# Fitting a nanobody to an acidic surface of a HicB antitoxin

A surface that mixes carboxylates with hydrophobic patches poses a chemical problem: a binder must cover the nonpolar parts without stranding charged groups away from water or a polar partner. The site studied here, on a type II toxin-antitoxin HicB family antitoxin from Pantoea, was of this kind. All structures and binding outcomes were computational estimates, and none was measured.

Target sequence: MLYYGVVEIDHDKTASGYFPGITGCIFAGNDMREALQDAESALNAHFELMAEKGLSIPEANDIPDIDSGDYGESGLKVVMICVDIDITKYLGKSERINITMPHLLIEKIDRAVGQDSRYTSRSHFIAEAARKELSHR

Starting nanobody: QVQLVESGGGLVQAGGSLRLSCAASGSTFSILMDGWYRQAPGKERELVAAISKGGLVKYYADSVKGRFTISRDNAKNTVYLQMNSLKPEDTAVYYCAAIASGSSNTYWGQGTQVTVSS

Structure prediction before any mutation:
Amino acid sequence: MLYYGVVEIDHDKTASGYFPGITGCIFAGNDMREALQDAESALNAHFELMAEKGLSIPEANDIPDIDSGDYGESGLKVVMICVDIDITKYLGKSERINITMPHLLIEKIDRAVGQDSRYTSRSHFIAEAARKELSHR
Amino acid sequence: QVQLVESGGGLVQAGGSLRLSCAASGSTFSILMDGWYRQAPGKERELVAAISKGGLVKYYADSVKGRFTISRDNAKNTVYLQMNSLKPEDTAVYYCAAIASGSSNTYWGQGTQVTVSS
Repeated sequence: MLYYGVVEIDHDKTASGYFPGITGCIFAGNDMREALQDAESALNAHFELMAEKGLSIPEANDIPDIDSGDYGESGLKVVMICVDIDITKYLGKSERINITMPHLLIEKIDRAVGQDSRYTSRSHFIAEAARKELSHR
Repeated sequence: QVQLVESGGGLVQAGGSLRLSCAASGSTFSILMDGWYRQAPGKERELVAAISKGGLVKYYADSVKGRFTISRDNAKNTVYLQMNSLKPEDTAVYYCAAIASGSSNTYWGQGTQVTVSS
């Protein structure tokens, strides 16, 4: 799921920011690379804590409305970042479910699992396909 | 390595004001991001306000917008939280937090009590 953050970049390349609409998630780094790593870590830590408390993971926020013109006089930059987080690990523990599928579709899935090391099982294939479909809606 | 010391808490009547300060000290460092958190009895710690190193990116919780103002003085390594129009619901222990250069960890102060009487 995509989350948009707002980052200030200082003259010495240090970066600091937060995610609008995601309460309590701040991050920083000695450069943008470190700040992006901290941002991803901060989101995952925040969502892990929310999941432990049984709280709902926030919906993806909209693109922040930032105006870089307000910052030009200071010589500092304000930029938007986008972080993609796999939230499926925070949706709950795996559950066994029973489903019905067309016979030939099952055979195609099983062949794909046997031919592609990215997939470890029929269940893994189906879960991955569901994630992709949900991320496009 | 980095020590944060809060001050300025206390007892105040509803509608009153307090100014919290958080002074950072320690070995060679630069404070990259500062935040004020609060924790009321029986509740989880929540982020109240945050400020970037240059002060251009600021966050306020909806419950404090228009009443609280975060600022910083980089020459003094100090962050401030001006709290106006205080309500009994603002009663909590207020914690300063910072992310410093050379560390991925968040540093925390010991906390300062703010009590707002009705």

Residues were numbered sequentially along each chain, without an antibody numbering scheme.

At the start, the nanobody's CDR2 loop lay against target Glu8, with binder Lys53 reaching target Asp10 and Asp12. Binder Leu56, Val57 and Tyr59 covered a patch formed by target Val6, Tyr18, Tyr71, Leu76 and Val78. Leu32 and Met33 of CDR1, with Ile99 of CDR3, covered the area around target Ser16, Ile26 and Ala28. Each trial edited the current lead, initially this nanobody, and was compared with it.

## 1. Positions 53 and 59

Lys53 to Arg with Tyr59 to Lys made the modelled interaction far weaker. Binder Lys53 had formed salt bridges with target Asp10 and Asp12, while Tyr59 had rested against target Tyr18. The variant could not be placed reliably, so its contacts were unknown. Keeping a positive charge at position 53 was not enough in this pairing.

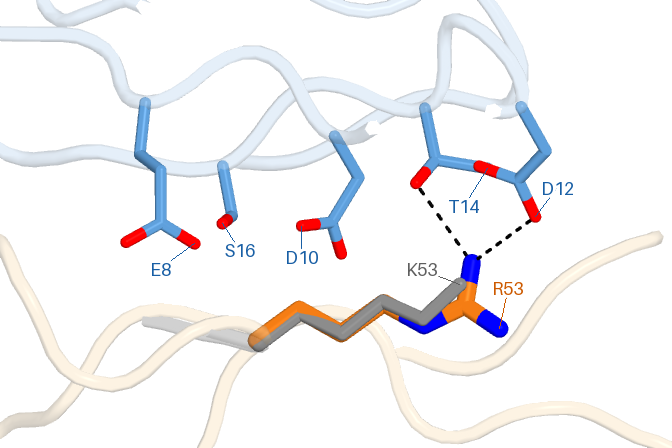
Lys53 to Arg, with the old side chain in gray, the new one in orange, and target Glu8, Asp10, Asp12, Thr14 and Ser16 in blue. In every panel, a dashed line is a polar contact in that particular model; the description keeps to bonds found in a majority of the models.

## 2. Positions 32, 53 and 56

Leu32 to Ile, Lys53 to Val and Leu56 to Val were together predicted to diminish binding greatly. No dependable bound structure emerged. Valine could not supply the lysine's salt bridges, and at position 56 it may have been too short for target Tyr71, Leu76 and Val78, but the effects could not be separated.

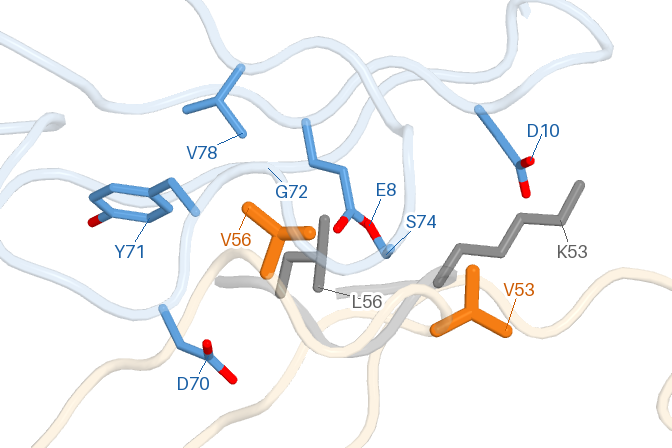
Leu56 to Val and Lys53 to Val, with target Glu8, Asp10, Tyr71 and Val78.

## 3. Positions 52 and 101

Ser52 to Thr with Ser101 to Gly came out ahead in the prediction and became the current lead. Thr52 kept the hydrogen bond to target Glu8 and, larger by a methyl group, also met target Ser16. Position 101 only grazed target Asn30 before and after.

Elsewhere, binder Leu47 reached target Ile26 and binder Tyr59 gained a hydrogen bond to the backbone of target Gly24, while binder Lys53 lost its bonds to target Thr14 and Ser16. The gain may have reflected this wider resettling, and neither edit could be credited alone.

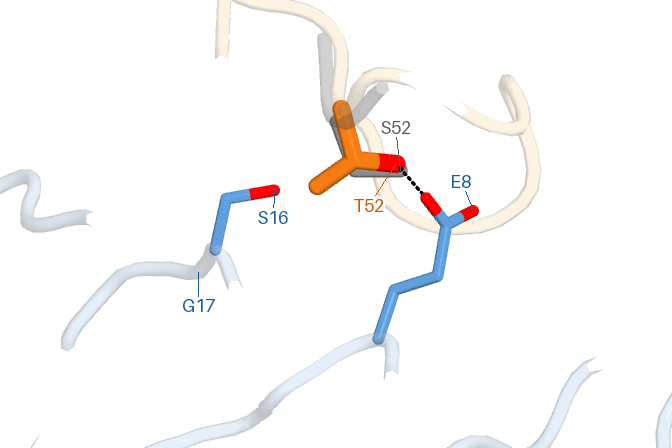
Ser52 to Thr beside target Glu8, Ser16 and Gly17.

## 4. Positions 32 and 102

Leu32 to Gln with Gly102 to Ala was expected to reduce affinity. Glutamine added a hydrogen bond to target Asn30 but gave up leucine's contact with target Gly29. Ala102, like glycine, only skimmed target Ala28 and Asp38, and binder Lys53 lost its backbone hydrogen bond to target Glu8. The new bond perhaps failed to repay the cost of taking an amide out of water.

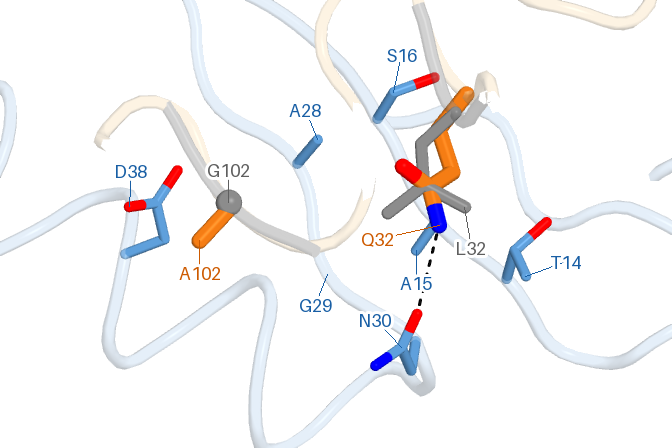
Leu32 to Gln and Gly102 to Ala, with target Thr14, Ala28, Gly29, Asn30 and Asp38.

## 5. Positions 29, 32 and 100

Phe29 to Ser, Leu32 to Ile and Ala100 to Val were predicted to boost binding, and all were carried forward. Ile32 kept leucine's contacts with target Thr14, Ser16, Ala28 and Gly29 and extended to Asn30. Binder Gly54 gained a backbone hydrogen bond to target Asp10. Positions 29 and 100 had no lasting target contact before or after, so a better fit by isoleucine was plausible, although effects on loop shape could not be excluded.

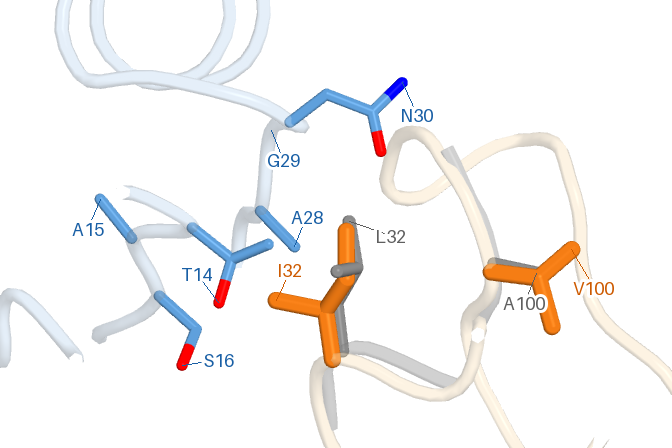
Leu32 to Ile and Ala100 to Val, with target Thr14, Ser16, Ala28, Gly29 and Asn30.

## 6. Positions 101 and 103

With Gly101 to Tyr and Ser103 to Tyr, the design fell far behind in the prediction. Ser103 had hydrogen-bonded to target Asp38, whereas Tyr103 merely leaned against it. Tyr101 met target Asn30 as binder Ile32 lost that contact, and CDR2 lost contacts with target Asp10 and Tyr71. The rings may have displaced the binder while depriving a carboxylate of its partner.

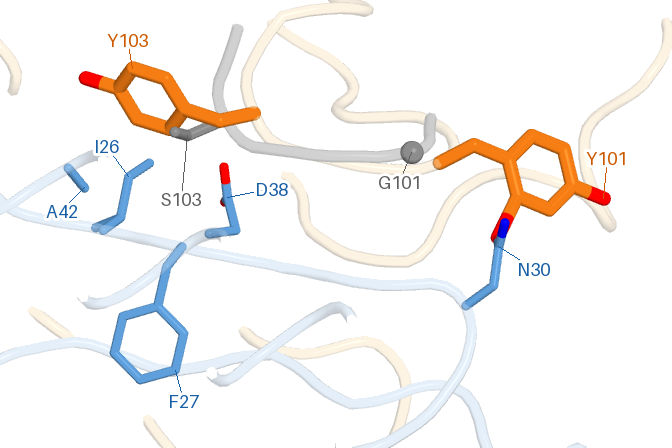
Ser103 to Tyr and Gly101 to Tyr, with target Phe27, Asn30 and Asp38.

## 7. Positions 53, 58 and 59

Lys53 to His, Lys58 to Phe and Tyr59 to Ile left the nanobody much less likely to bind, by the model. Histidine, shorter and mostly neutral, lost the salt bridge to target Asp12. Ile59 still touched target Tyr18 but had no hydroxyl for the backbone of target Gly24, and Phe58 made no persistent contact. The missing polar links probably contributed, along with reduced coverage of target Val6 and Ile26.

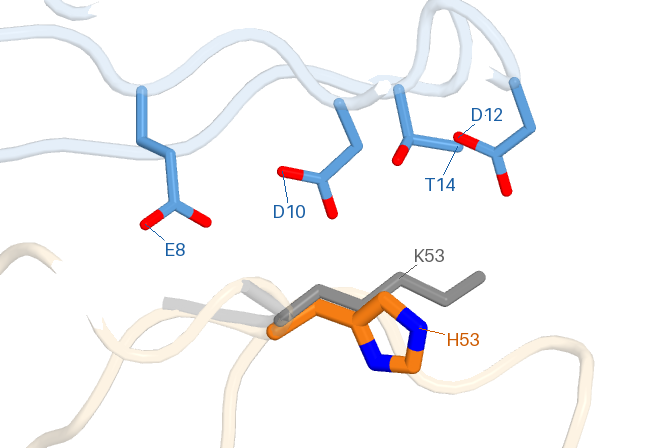
Lys53 to His near target Glu8, Asp10 and Asp12.

## 8. Positions 53 and 58

Lys53 to Tyr with Lys58 to Leu sharply weakened the modelled interaction. The position of the binder became uncertain. Lys58 had only brushed target Tyr18, so losing the salt bridge from position 53 to target Asp12 seemed the likelier cause, though both edits removed positive charge near an acidic target.

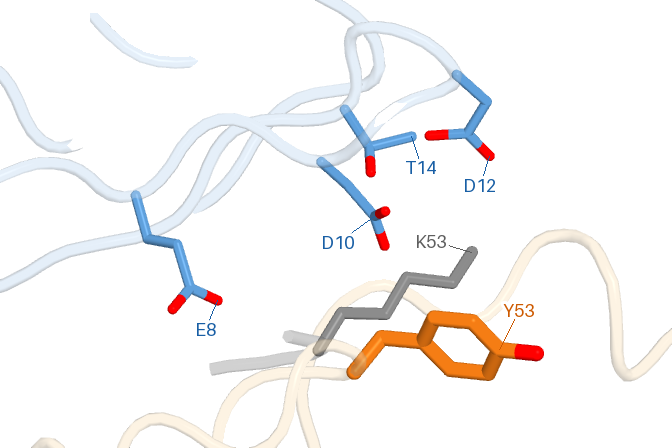
Lys53 to Tyr, with target Glu8, Asp10 and Asp12.

## 9. Positions 34 and 102

Asp34 to Thr with Gly102 to Thr was expected to enhance affinity, and this variant became the current lead. Where glycine had hardly reached the surface, Thr102 settled against the target's helical residues Glu34 and Asp38. Binder position 34 made no stable contact in either form, but removing its negative charge may have eased longer-range repulsion. Either edit could have contributed.

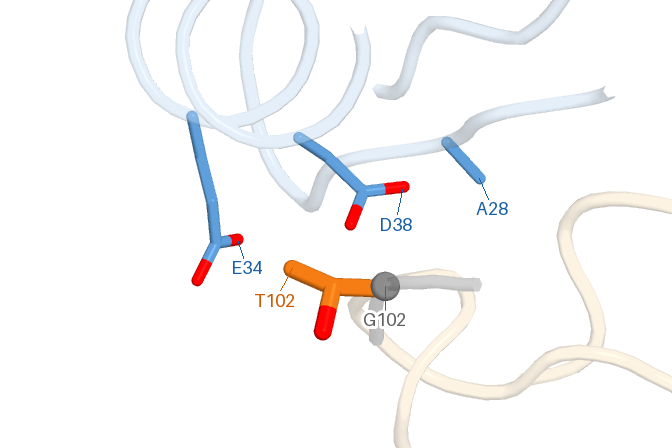
Gly102 to Thr beside target Ala28, Glu34 and Asp38.

## 10. Positions 54 and 59

Gly54 to Ser with Tyr59 to Asp was predicted to diminish binding severely. Ser54 added a hydrogen bond to target Glu8 but lost the backbone bond to target Asp10. Asp59 stayed against target Tyr18 but no longer reached Gly24. Backbone bonds from binder Ile32 to target Ser16 and from binder Gly55 to target Glu8 also disappeared, suggesting that the disturbance spread across loops.

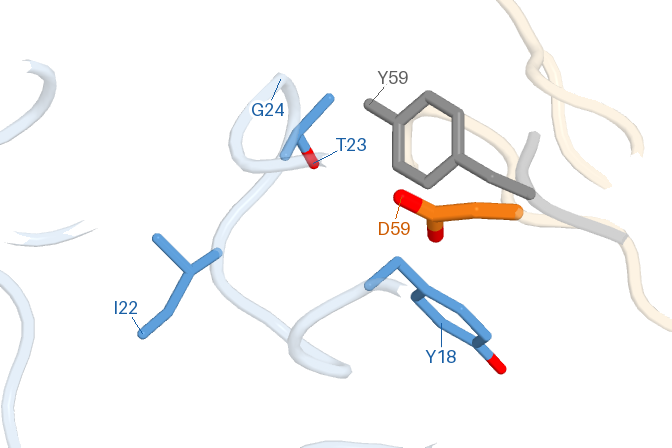
Tyr59 to Asp near target Tyr18, Thr23 and Gly24.

## 11. Positions 101 and 103

Gly101 to Tyr and Ser103 to Tyr, now applied to the lead containing Thr102, came out far behind in the prediction. In this lead, Gly101 shared a backbone-to-backbone hydrogen bond with target Gly29, and Ser103 bonded to target Asp38. The variant yielded no trustworthy arrangement, consistent with CDR3 lying too close to the target to accommodate both rings.

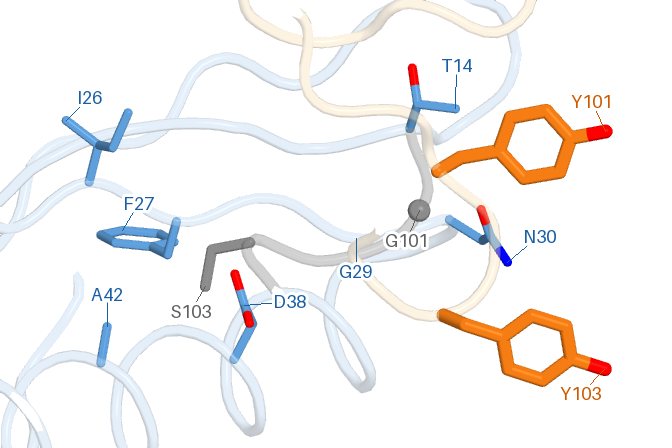
Gly101 to Tyr and Ser103 to Tyr, with target Gly29, Asn30 and Asp38.

## 12. Positions 33, 50 and 58

After Met33 to Ser, Ala50 to Phe and Lys58 to Leu, the modelled interaction got weaker. Methionine had spanned target Ser16, Gly17 and Ile26, while serine scarcely reached Ser16. Phe50 kept alanine's contact with target Ile26 and added Gly17, but apparently did not compensate. Position 58 stayed peripheral, and binder Ile32 lost its backbone bond to target Ser16.

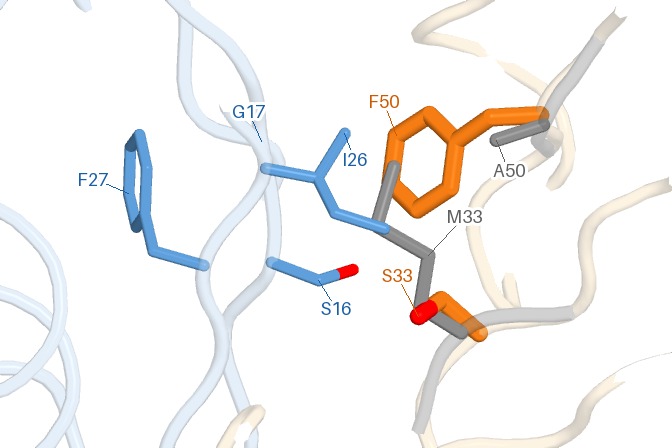
Met33 to Ser and Ala50 to Phe, with target Ser16, Gly17 and Ile26.

## 13. Positions 53, 58 and 99

Lys53 to Asp, Lys58 to Arg and Ile99 to Phe were expected to reduce affinity greatly. Asp53 gave up the salt bridge to target Asp12 and put a negative charge beside target Asp10, which also lost its bond to binder Gly54. Repulsion probably outweighed any benefit from Phe99 extending beyond target Ile26 to Ala28. Arg58 remained at the margin.

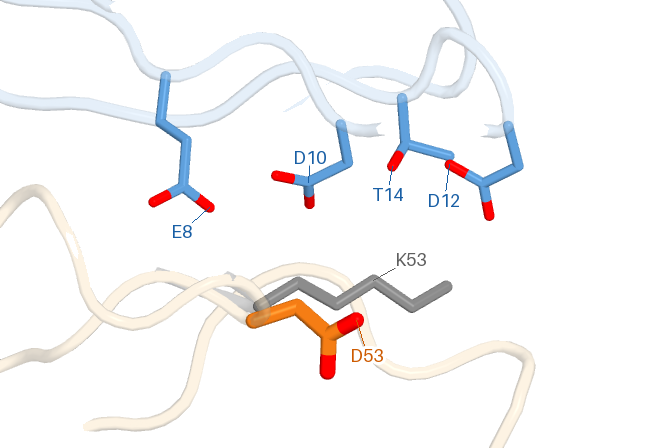
Lys53 to Asp near target Glu8, Asp10 and Asp12.

## 14. Positions 57 and 102

Val57 to Ala with Thr102 to Asn made binding less likely, by the model. Valine had nestled among target Val6, Glu8, Tyr18 and Val78, where alanine made only glancing contact. Asn102 retained target Asp38 but lost Glu34. Looser packing at both places was a reasonable explanation, despite a new backbone bond from binder Lys58 to target Tyr18.

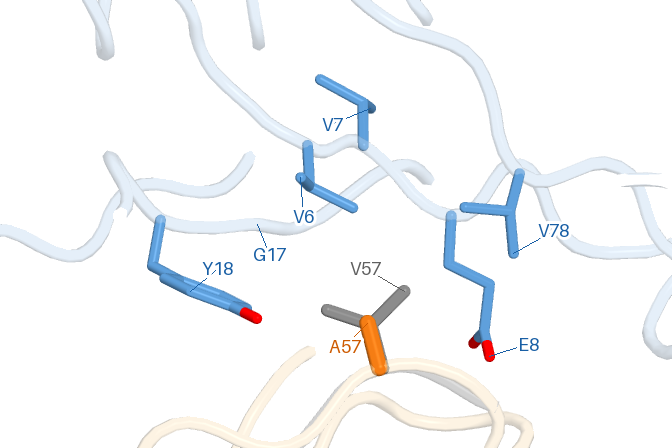
Val57 to Ala among target Val6, Glu8, Tyr18 and Val78.

## 15. Positions 52 and 106

Thr52 to Ser with Thr106 to Pro left predicted binding essentially unchanged, and the current lead was retained. Serine preserved the hydrogen bond to target Glu8 while losing contact with Ser16. Position 106 did not engage the target in either form. Unless the edits offset each other, the methyl group of Thr52 mattered little in this background.

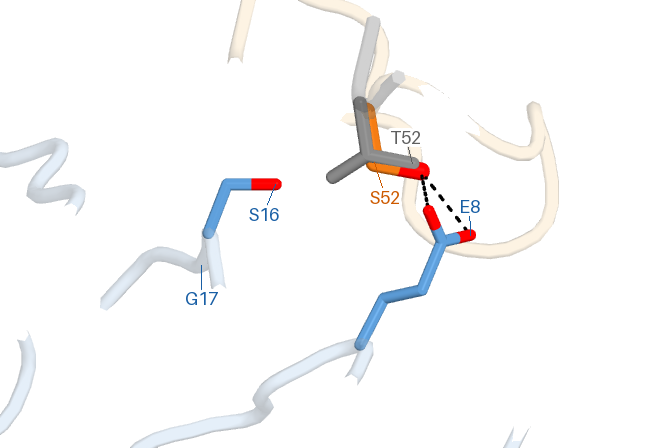
Thr52 to Ser beside target Glu8, Ser16 and Gly17.

## 16. Positions 32, 102 and 103

Ile32 to Tyr, Thr102 to Arg and Ser103 to Leu brought a large drop in expected affinity. The complex could not be modelled with confidence. Each edit enlarged a residue already touching the target, and leucine removed the hydroxyl that bonded to target Asp38. Crowding may have overridden any attraction between arginine and the acidic helix.

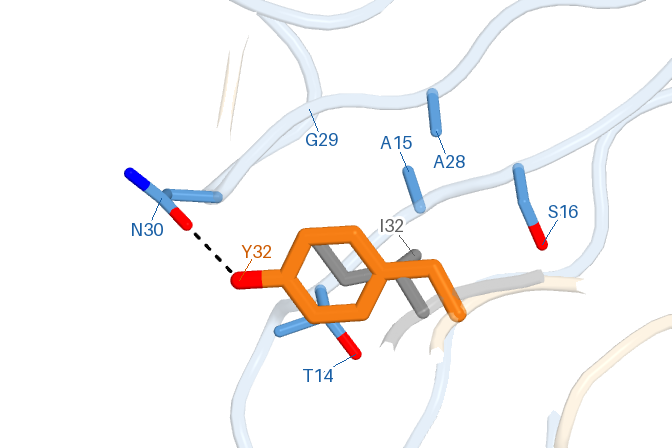
Ile32 to Tyr, with target Thr14, Ser16, Ala28 and Gly29.

## 17. Positions 57 and 103

Val57 to Pro with Ser103 to Gln made the modelled interaction much weaker. Proline lost valine's hold on the patch around target Val6 and Tyr18. Gln103 left target Asp38 for Phe27 and the backbone of Ile26. CDR1 also lost contacts with target Ser16 and Gly17, so the new interactions seemed a poor exchange for the old.

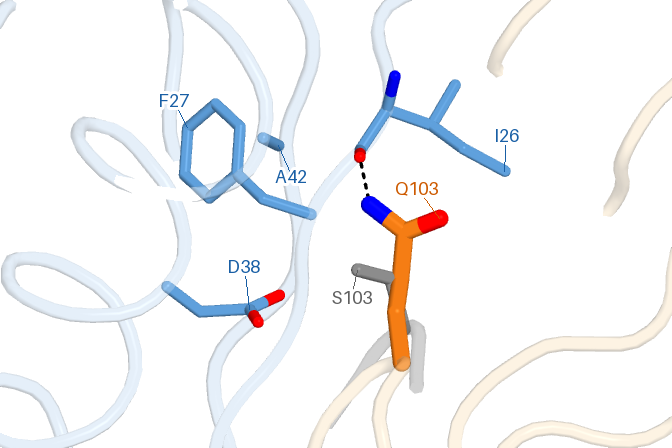
Ser103 to Gln near target Ile26, Phe27 and Asp38.

## 18. Positions 58 and 103

Lys58 to Pro with Ser103 to Pro was predicted to diminish binding steeply. Pro58 gained a backbone hydrogen bond to target Tyr18. Pro103 touched target Ala28 and Asp38 but, lacking both a hydroxyl and a backbone NH, had no donor for the carboxylate. Binder Ile32 also lost target Ser16, Ala28 and Gly29, suggesting that the stiffened loops had shifted CDR1.

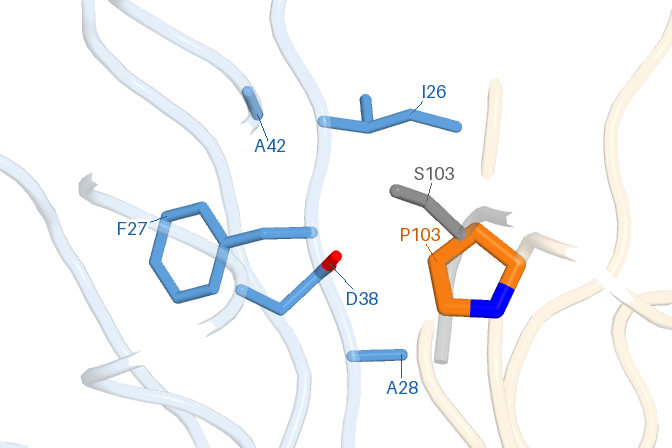
Ser103 to Pro near target Phe27, Ala28 and Asp38.

## The resulting design

The best design overall came from trial 9 and stood far ahead of the start in the prediction, with a confidently modelled interface. It carried Phe29 to Ser, Leu32 to Ile, Asp34 to Thr, Ser52 to Thr, Ala100 to Val, Ser101 to Gly and Gly102 to Thr.

Final nanobody: QVQLVESGGGLVQAGGSLRLSCAASGSTSSIIMTGWYRQAPGKERELVAAITKGGLVKYYADSVKGRFTISRDNAKNTVYLQMNSLKPEDTAVYYCAAIVGTSSNTYWGQGTQVTVSS

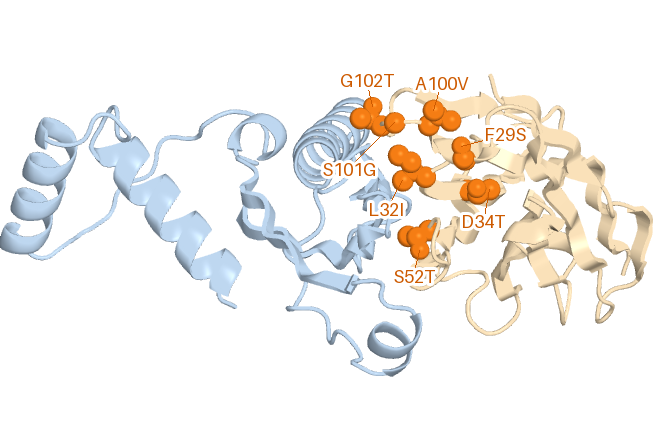
The whole final complex, with the target in pale blue, the binder in pale orange, and side chains that differ from the start as orange spheres.

## What this target wants from a binder

Because edits always came in groups, preferences at single positions remained inferences. At the carboxylates, the predictions favored well-placed polar partners: threonine or serine at binder position 52 for target Glu8, lysine at 53 for target Asp10 and Asp12, and serine at 103 for target Asp38. Glycines at binder positions 54, 55 and 101 allowed close backbone hydrogen bonding, and threonine at 102 fitted against the helix.

On the nonpolar patches, they favored medium-sized hydrophobic side chains at binder positions 32, 33, 56 and 57, with Leu47, Ala50 and Ile99 of the binder surrounding target Ile26. Tyrosine at 59 offered both a ring for target Tyr18 and a hydroxyl for target Gly24.

The predictions disfavored variants that replaced binder Lys53, Tyr59 or Ser103, added acids to CDR2, shortened Met33 or Val57, or put aromatic bulk at 32, 101 and 103. A new hydrogen bond generally did not improve predicted binding when established packing and backbone bonds were lost along the way.